Biochemist: The target is an SCP domain-containing protein from Planctomycetia: MSPCALVSLLLPCTVLSLPTPADEDTQFYLRLTEMEIVRCTNEERIRYGLSPLKVDLQLVESARDHGSWMAGRQTLQHTSAMVGENIAMGQATAAEAVRDWMNSPGHRANILNGTYTRIGVAAYVAPNGTIYWCQQFLY

The starting antibody Fv, numbered sequentially along each chain, is: VH: EVKLQESGGGLVQPGGSMKLSCVASGFTISDFFLSWVRQSPEKGLEWVAEIQIKFDNYATHYAESVKGKFIISRDDSKSRLYLQMNSLRAEDTGIYYCVLNNKNALEENYWGQGTSVTVSS VL: DIQLTQSPAFMAASPGEKVTITCSVSSSKVRHALHWYQQKSETSPKPWIYGTSNLASGVPVRFSGSGSGTSYSLTISSMEAEDAATYYCQQLLSYPRTFGGGTKLEIK

Structural biologist: The structures and all effects on binding are a prediction model's estimates, presumably sensible but never measured.

Biochemist: What does light-chain Y50E + N54G do?

Structural biologist: Framework residue Y50 rests against target Y139, which N54 in CDR-L2 only grazes. The variant scores far below the starting design, our baseline. It has no reliable placement, perhaps because glutamate cannot replace the contact between aromatic rings, though the glycine may also matter.

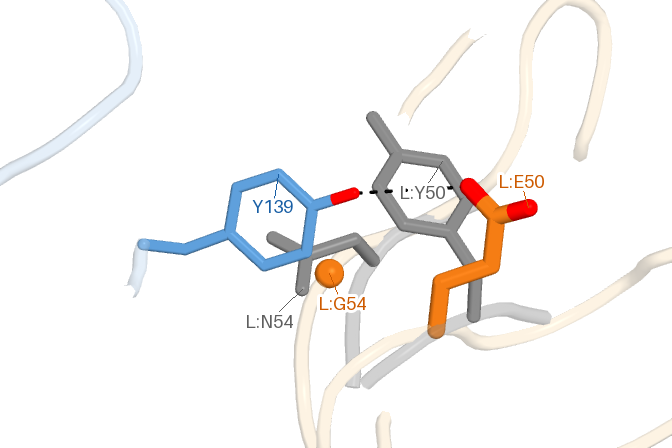
Light-chain Y50E + N54G near target Y139, with old side chains gray, new ones orange and target residues blue. Each close-up shows one of several predicted models, with close polar atoms joined by dashes; only those that persist from model to model count as bonds in the text.

Biochemist: And heavy-chain F33W + L106F?

Structural biologist: F33 in CDR-H1 and L106 in CDR-H3 both contact target M82. L106 also lies against target Y139 and hydrogen-bonds to it through the backbone. The pair is predicted to weaken binding greatly. No convincing complex emerges; enlarging both side chains may crowd the methionine.

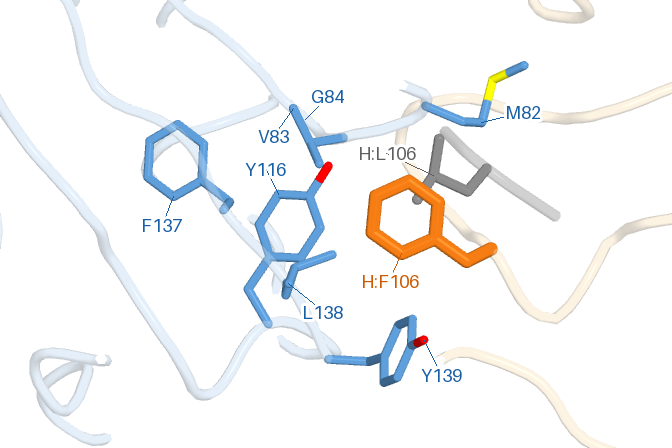
Heavy-chain L106F amid target M82, V83, L138 and Y139.

Biochemist: What about light-chain H32F?

Structural biologist: H32 in CDR-L1 leans on target L138. The mutation comes out ahead in the prediction and enters the baseline. Phenylalanine keeps that contact and adds target Q58 and V83, so a nonpolar ring probably suits this partly hydrophobic patch better than polar histidine.

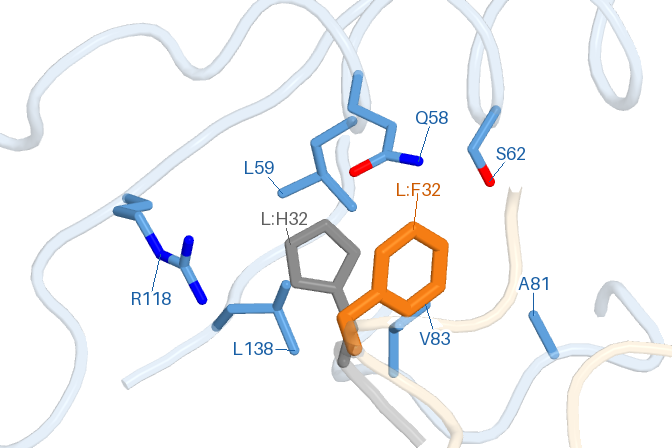
Light-chain H32F with target Q58, V83 and L138.

Biochemist: How does light-chain L92T + Y95Q fare?

Structural biologist: In CDR-L3, L92 meets target M82 through both packing and a backbone hydrogen bond, while Y95 covers target S80. This variant is far inferior by the score. Its binding mode is uncertain, but smaller, more polar side chains plausibly cover this target loop less well.

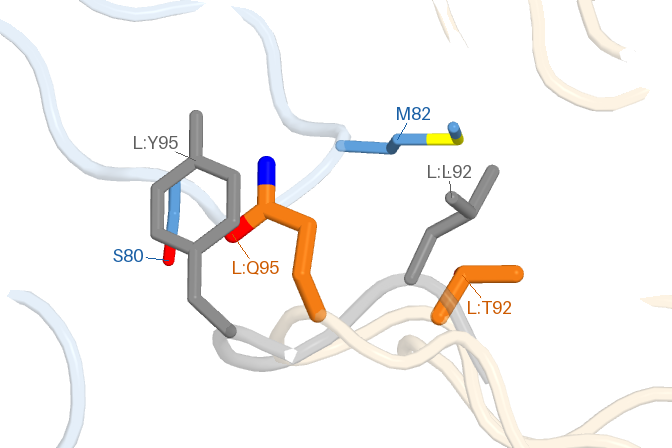
Light-chain L92T + Y95Q beside target S80 and M82.

Biochemist: Take heavy-chain A59G + light-chain S94W.

Structural biologist: A59 in CDR-H2 brushes target Q77, and S94 in CDR-L3 brushes target S80. Changing them is expected to hurt badly. The model cannot dock the variant confidently, and such faint contacts don't explain why. Glycine might loosen its loop, or tryptophan might not fit.

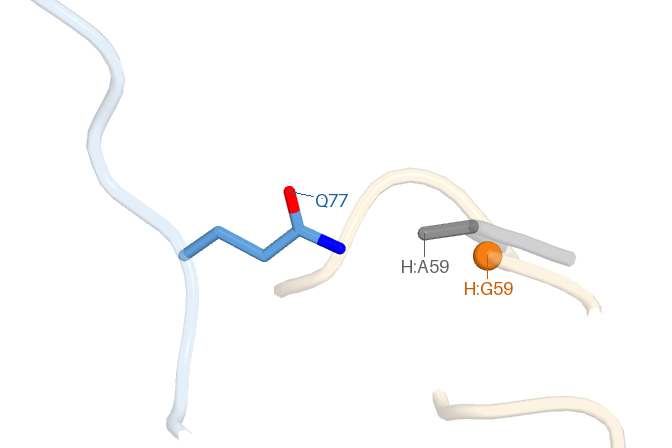
Heavy-chain A59G near target Q77.

Biochemist: What happens with heavy-chain L106F + light-chain L93M?

Structural biologist: L106 sits against target M82 and Y139, while the backbone of L93 in CDR-L3 hydrogen-bonds to target S80 and A81. The variant scores below the baseline. F106 keeps Y139 and reaches target V83, G84 and L138, but leaves M82. M93 retains its bonds and adds packing against A81. Light-chain R31 and F32 also pick up target Q58 and L59, respectively. Losing the M82 contact may outweigh these gains, though neither mutation is isolated.

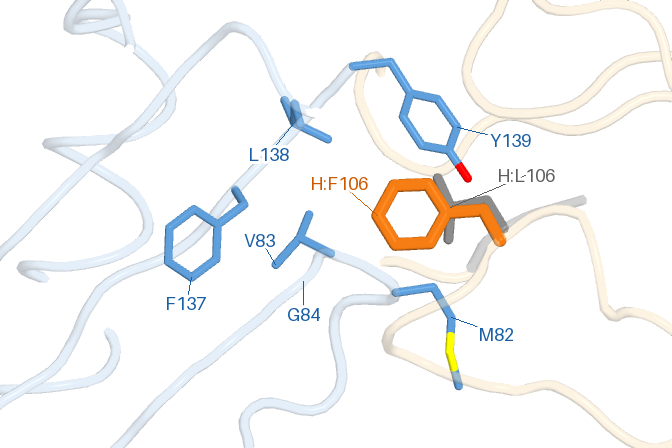
Heavy-chain L106F among target M82, V83, G84, L138 and Y139.

Biochemist: And heavy-chain D56K?

Structural biologist: D56 in CDR-H2 nestles against target Q77 and H78, hydrogen-bonding to the H78 backbone. Lysine comes out far behind in the prediction, without a trustworthy pose. Aspartate can accept a hydrogen bond from a backbone amide, whereas the long, positive lysine side chain cannot, which may explain the drop.

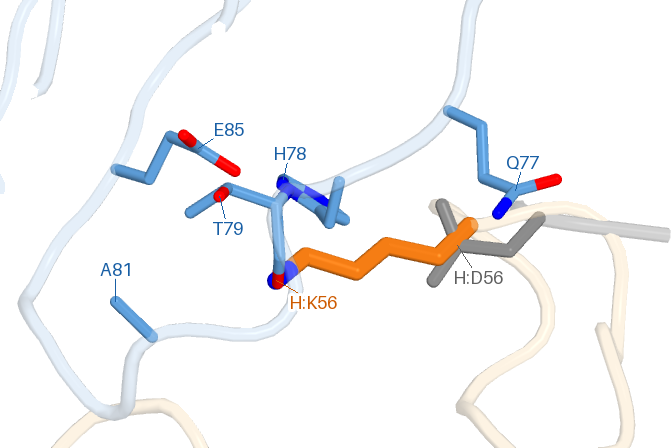
Heavy-chain D56K laid onto the earlier design's pose, near target Q77 and H78.

Biochemist: What does light-chain R31I + G51A change?

Structural biologist: R31 in CDR-L1 forms a salt bridge with target D56 in the starting design, but in the baseline its notable neighbor is the like-charged target R118. G51 in CDR-L2 has no consistent partner. The pair is predicted to strengthen binding, and both are kept. I31 just skims target Q58, A51 meets target Y139, and light-chain F32 extends to target L59. Relieved repulsion and a well-placed methyl group could each contribute.

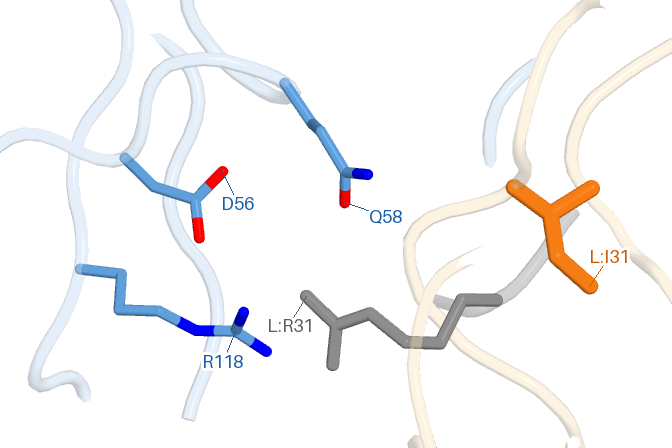
Light-chain R31I near target D56, Q58 and R118.

Biochemist: What about heavy-chain L106V?

Structural biologist: Leucine here spans target M82 and Y139. Valine is much inferior by the score. It holds on to Y139 but loses M82, as phenylalanine does, suggesting that leucine has the length and shape to reach both. Heavy-chain K103 also loses a backbone bond to target G84, and light-chain F32 loses target V83.

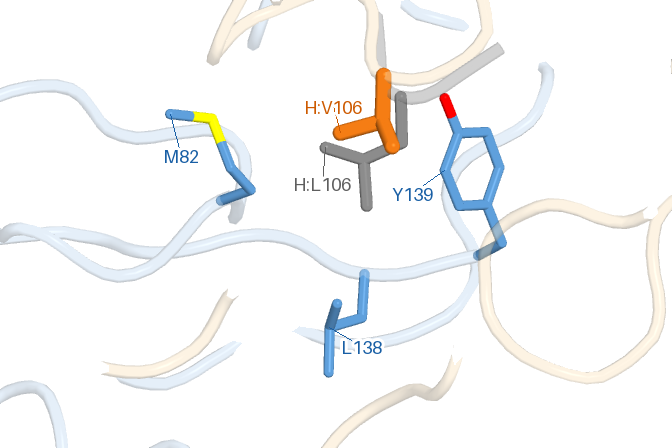
Heavy-chain L106V with target M82, L138 and Y139.

Biochemist: And heavy-chain F33L?

Structural biologist: The F33 ring presses against target M82. The substitution is expected to hurt considerably. Leucine hardly reaches the methionine, and heavy-chain K103 loses its contact with target H78 and its bonds to the backbone of target A81 and V83. The ring probably both cradles M82 and helps position that lysine.

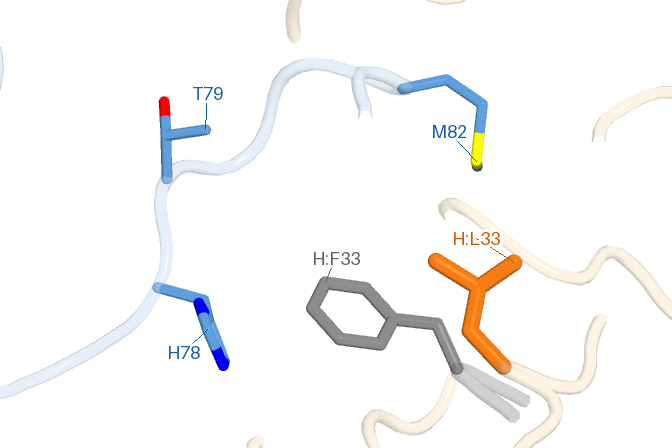
Heavy-chain F33L near target H78, T79 and M82.

Biochemist: How about heavy-chain A105K + light-chain L93I?

Structural biologist: A105 in CDR-H3 lightly touches target Y116 and Y139; L93 makes its backbone bonds to target S80 and A81. The variant is superior by the score and becomes the baseline. K105 only grazes Y139, while I93 preserves the bonds and adds packing against A81. That packing may help, but methionine supplies it too in a variant that falls behind, so the credit remains unsettled.

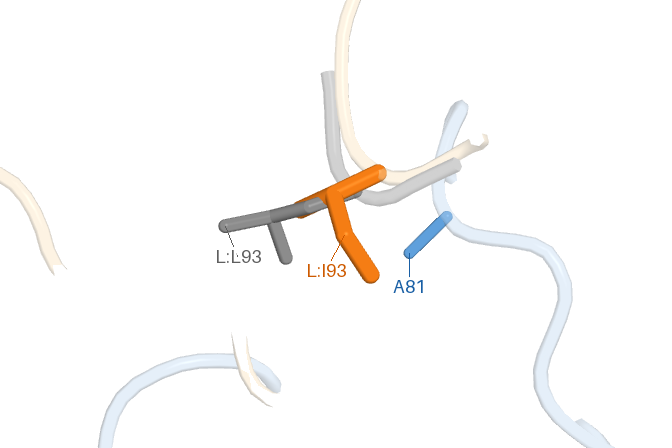
Light-chain L93I beside target A81.

Biochemist: What comes of heavy-chain Q52N + N104V?

Structural biologist: Q52 in CDR-H2 skims target Q77 and H78. N104 in CDR-H3 hydrogen-bonds to target N110 and the target E85 backbone, and through its own backbone to target Y116. This pair scores well below the baseline. N52 skims only Q77. V104 still touches N110 but keeps just the Y116 bond, and heavy-chain K103 loses its salt bridge with E85 and its bond to target V83. Removing the asparagine amide probably unsettles this polar network, though Q52N may contribute.

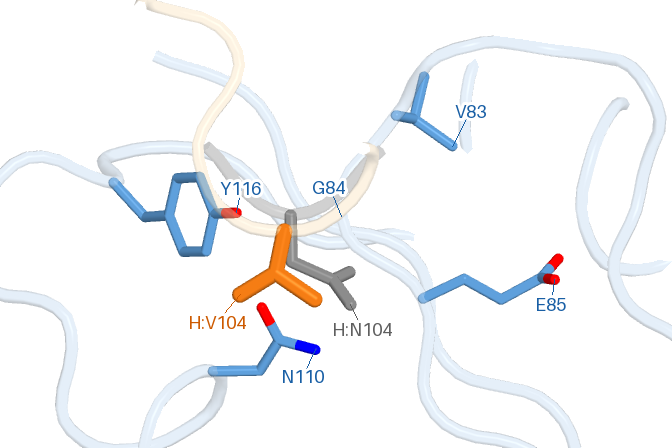
Heavy-chain N104V among target V83, E85, N110 and Y116.

Biochemist: And light-chain F32W?

Structural biologist: F32 now contacts target Q58, L59, S62, V83 and L138. Tryptophan is predicted to weaken binding. It stays against the helix bearing Q58, L59 and S62 but gives up V83 and L138, while light-chain I93 loses target A81. The larger ring seems unable to settle between the helix and those hydrophobic residues.

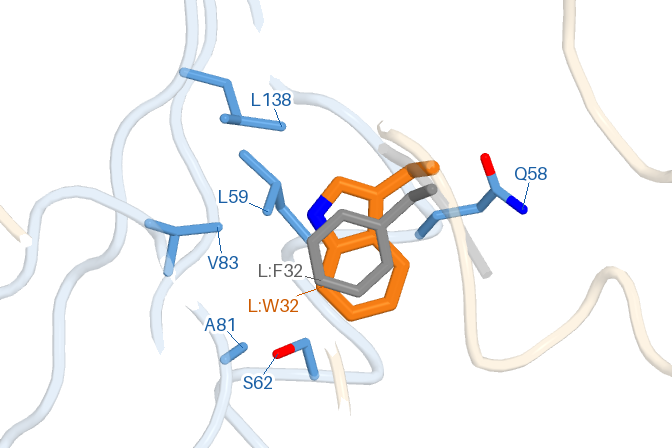
Light-chain F32W with target Q58, L59, S62, V83 and L138.

Biochemist: What about heavy-chain N104T + light-chain N54K?

Structural biologist: N104 bonds to target E85, N110 and Y116, and N54 sits at the fringe of target Y139. In the prediction, the variant falls far behind. K54 gains packing against Y139, but T104 retains only the backbone bond to Y116. Heavy-chain D56 also loses packing with target H78, and light-chain I93 its bond to target S80. Threonine, like valine, apparently cannot stand in for the amide, although neither is tried alone.

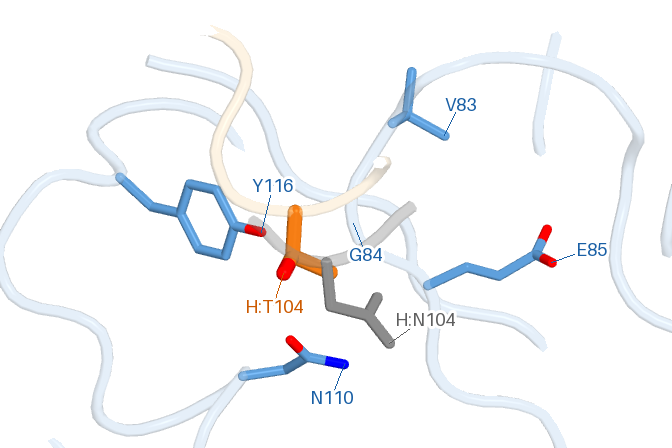
Heavy-chain N104T near target E85, N110 and Y116.

Biochemist: Which design is best overall?

Structural biologist: The one carrying heavy-chain A105K and light-chain R31I + H32F + G51A + L93I. It scores far above the start, with a confidently predicted interface. Its sequence is: VH: EVKLQESGGGLVQPGGSMKLSCVASGFTISDFFLSWVRQSPEKGLEWVAEIQIKFDNYATHYAESVKGKFIISRDDSKSRLYLQMNSLRAEDTGIYYCVLNNKNKLEENYWGQGTSVTVSS VL: DIQLTQSPAFMAASPGEKVTITCSVSSSKVIFALHWYQQKSETSPKPWIYATSNLASGVPVRFSGSGSGTSYSLTISSMEAEDAATYYCQQLISYPRTFGGGTKLEIK

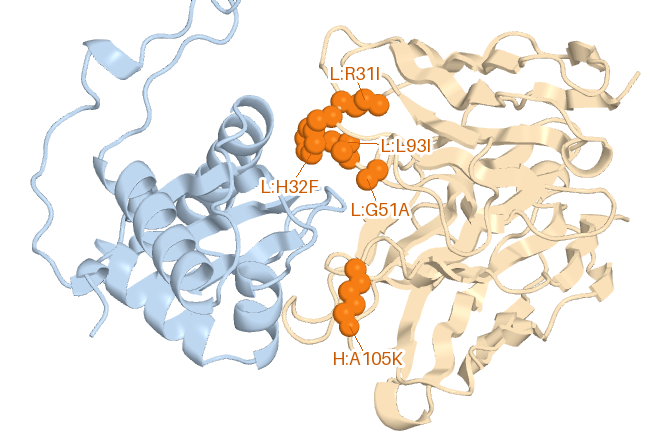
The final complex, with the target pale blue, the binder pale orange and side chains that differ from the start as orange spheres.

Biochemist: So what does this target want from a binder?

Structural biologist: The predictions favor a closely fitted hydrophobic surround for target M82, from heavy-chain F33 and L106 and light-chain L92. They favor phenylalanine at light-chain 32, linking the target's Q58 helix to V83 and L138. Target Y139 appears suited to the ring of light-chain Y50 and the small methyl of light-chain A51.

Heavy-chain residues supply key polar contacts: D56 to target H78, K103 to target E85 and the nearby loop backbone, and N104 to target N110 and E85. Light-chain L92 and I93 add backbone bonds along target S80 to M82.

The predictions argue against resizing the side chains around target M82, tryptophan at light-chain 32, lysine at heavy-chain 56 and, less certainly, removing the heavy-chain N104 amide or placing positive charge near target R118.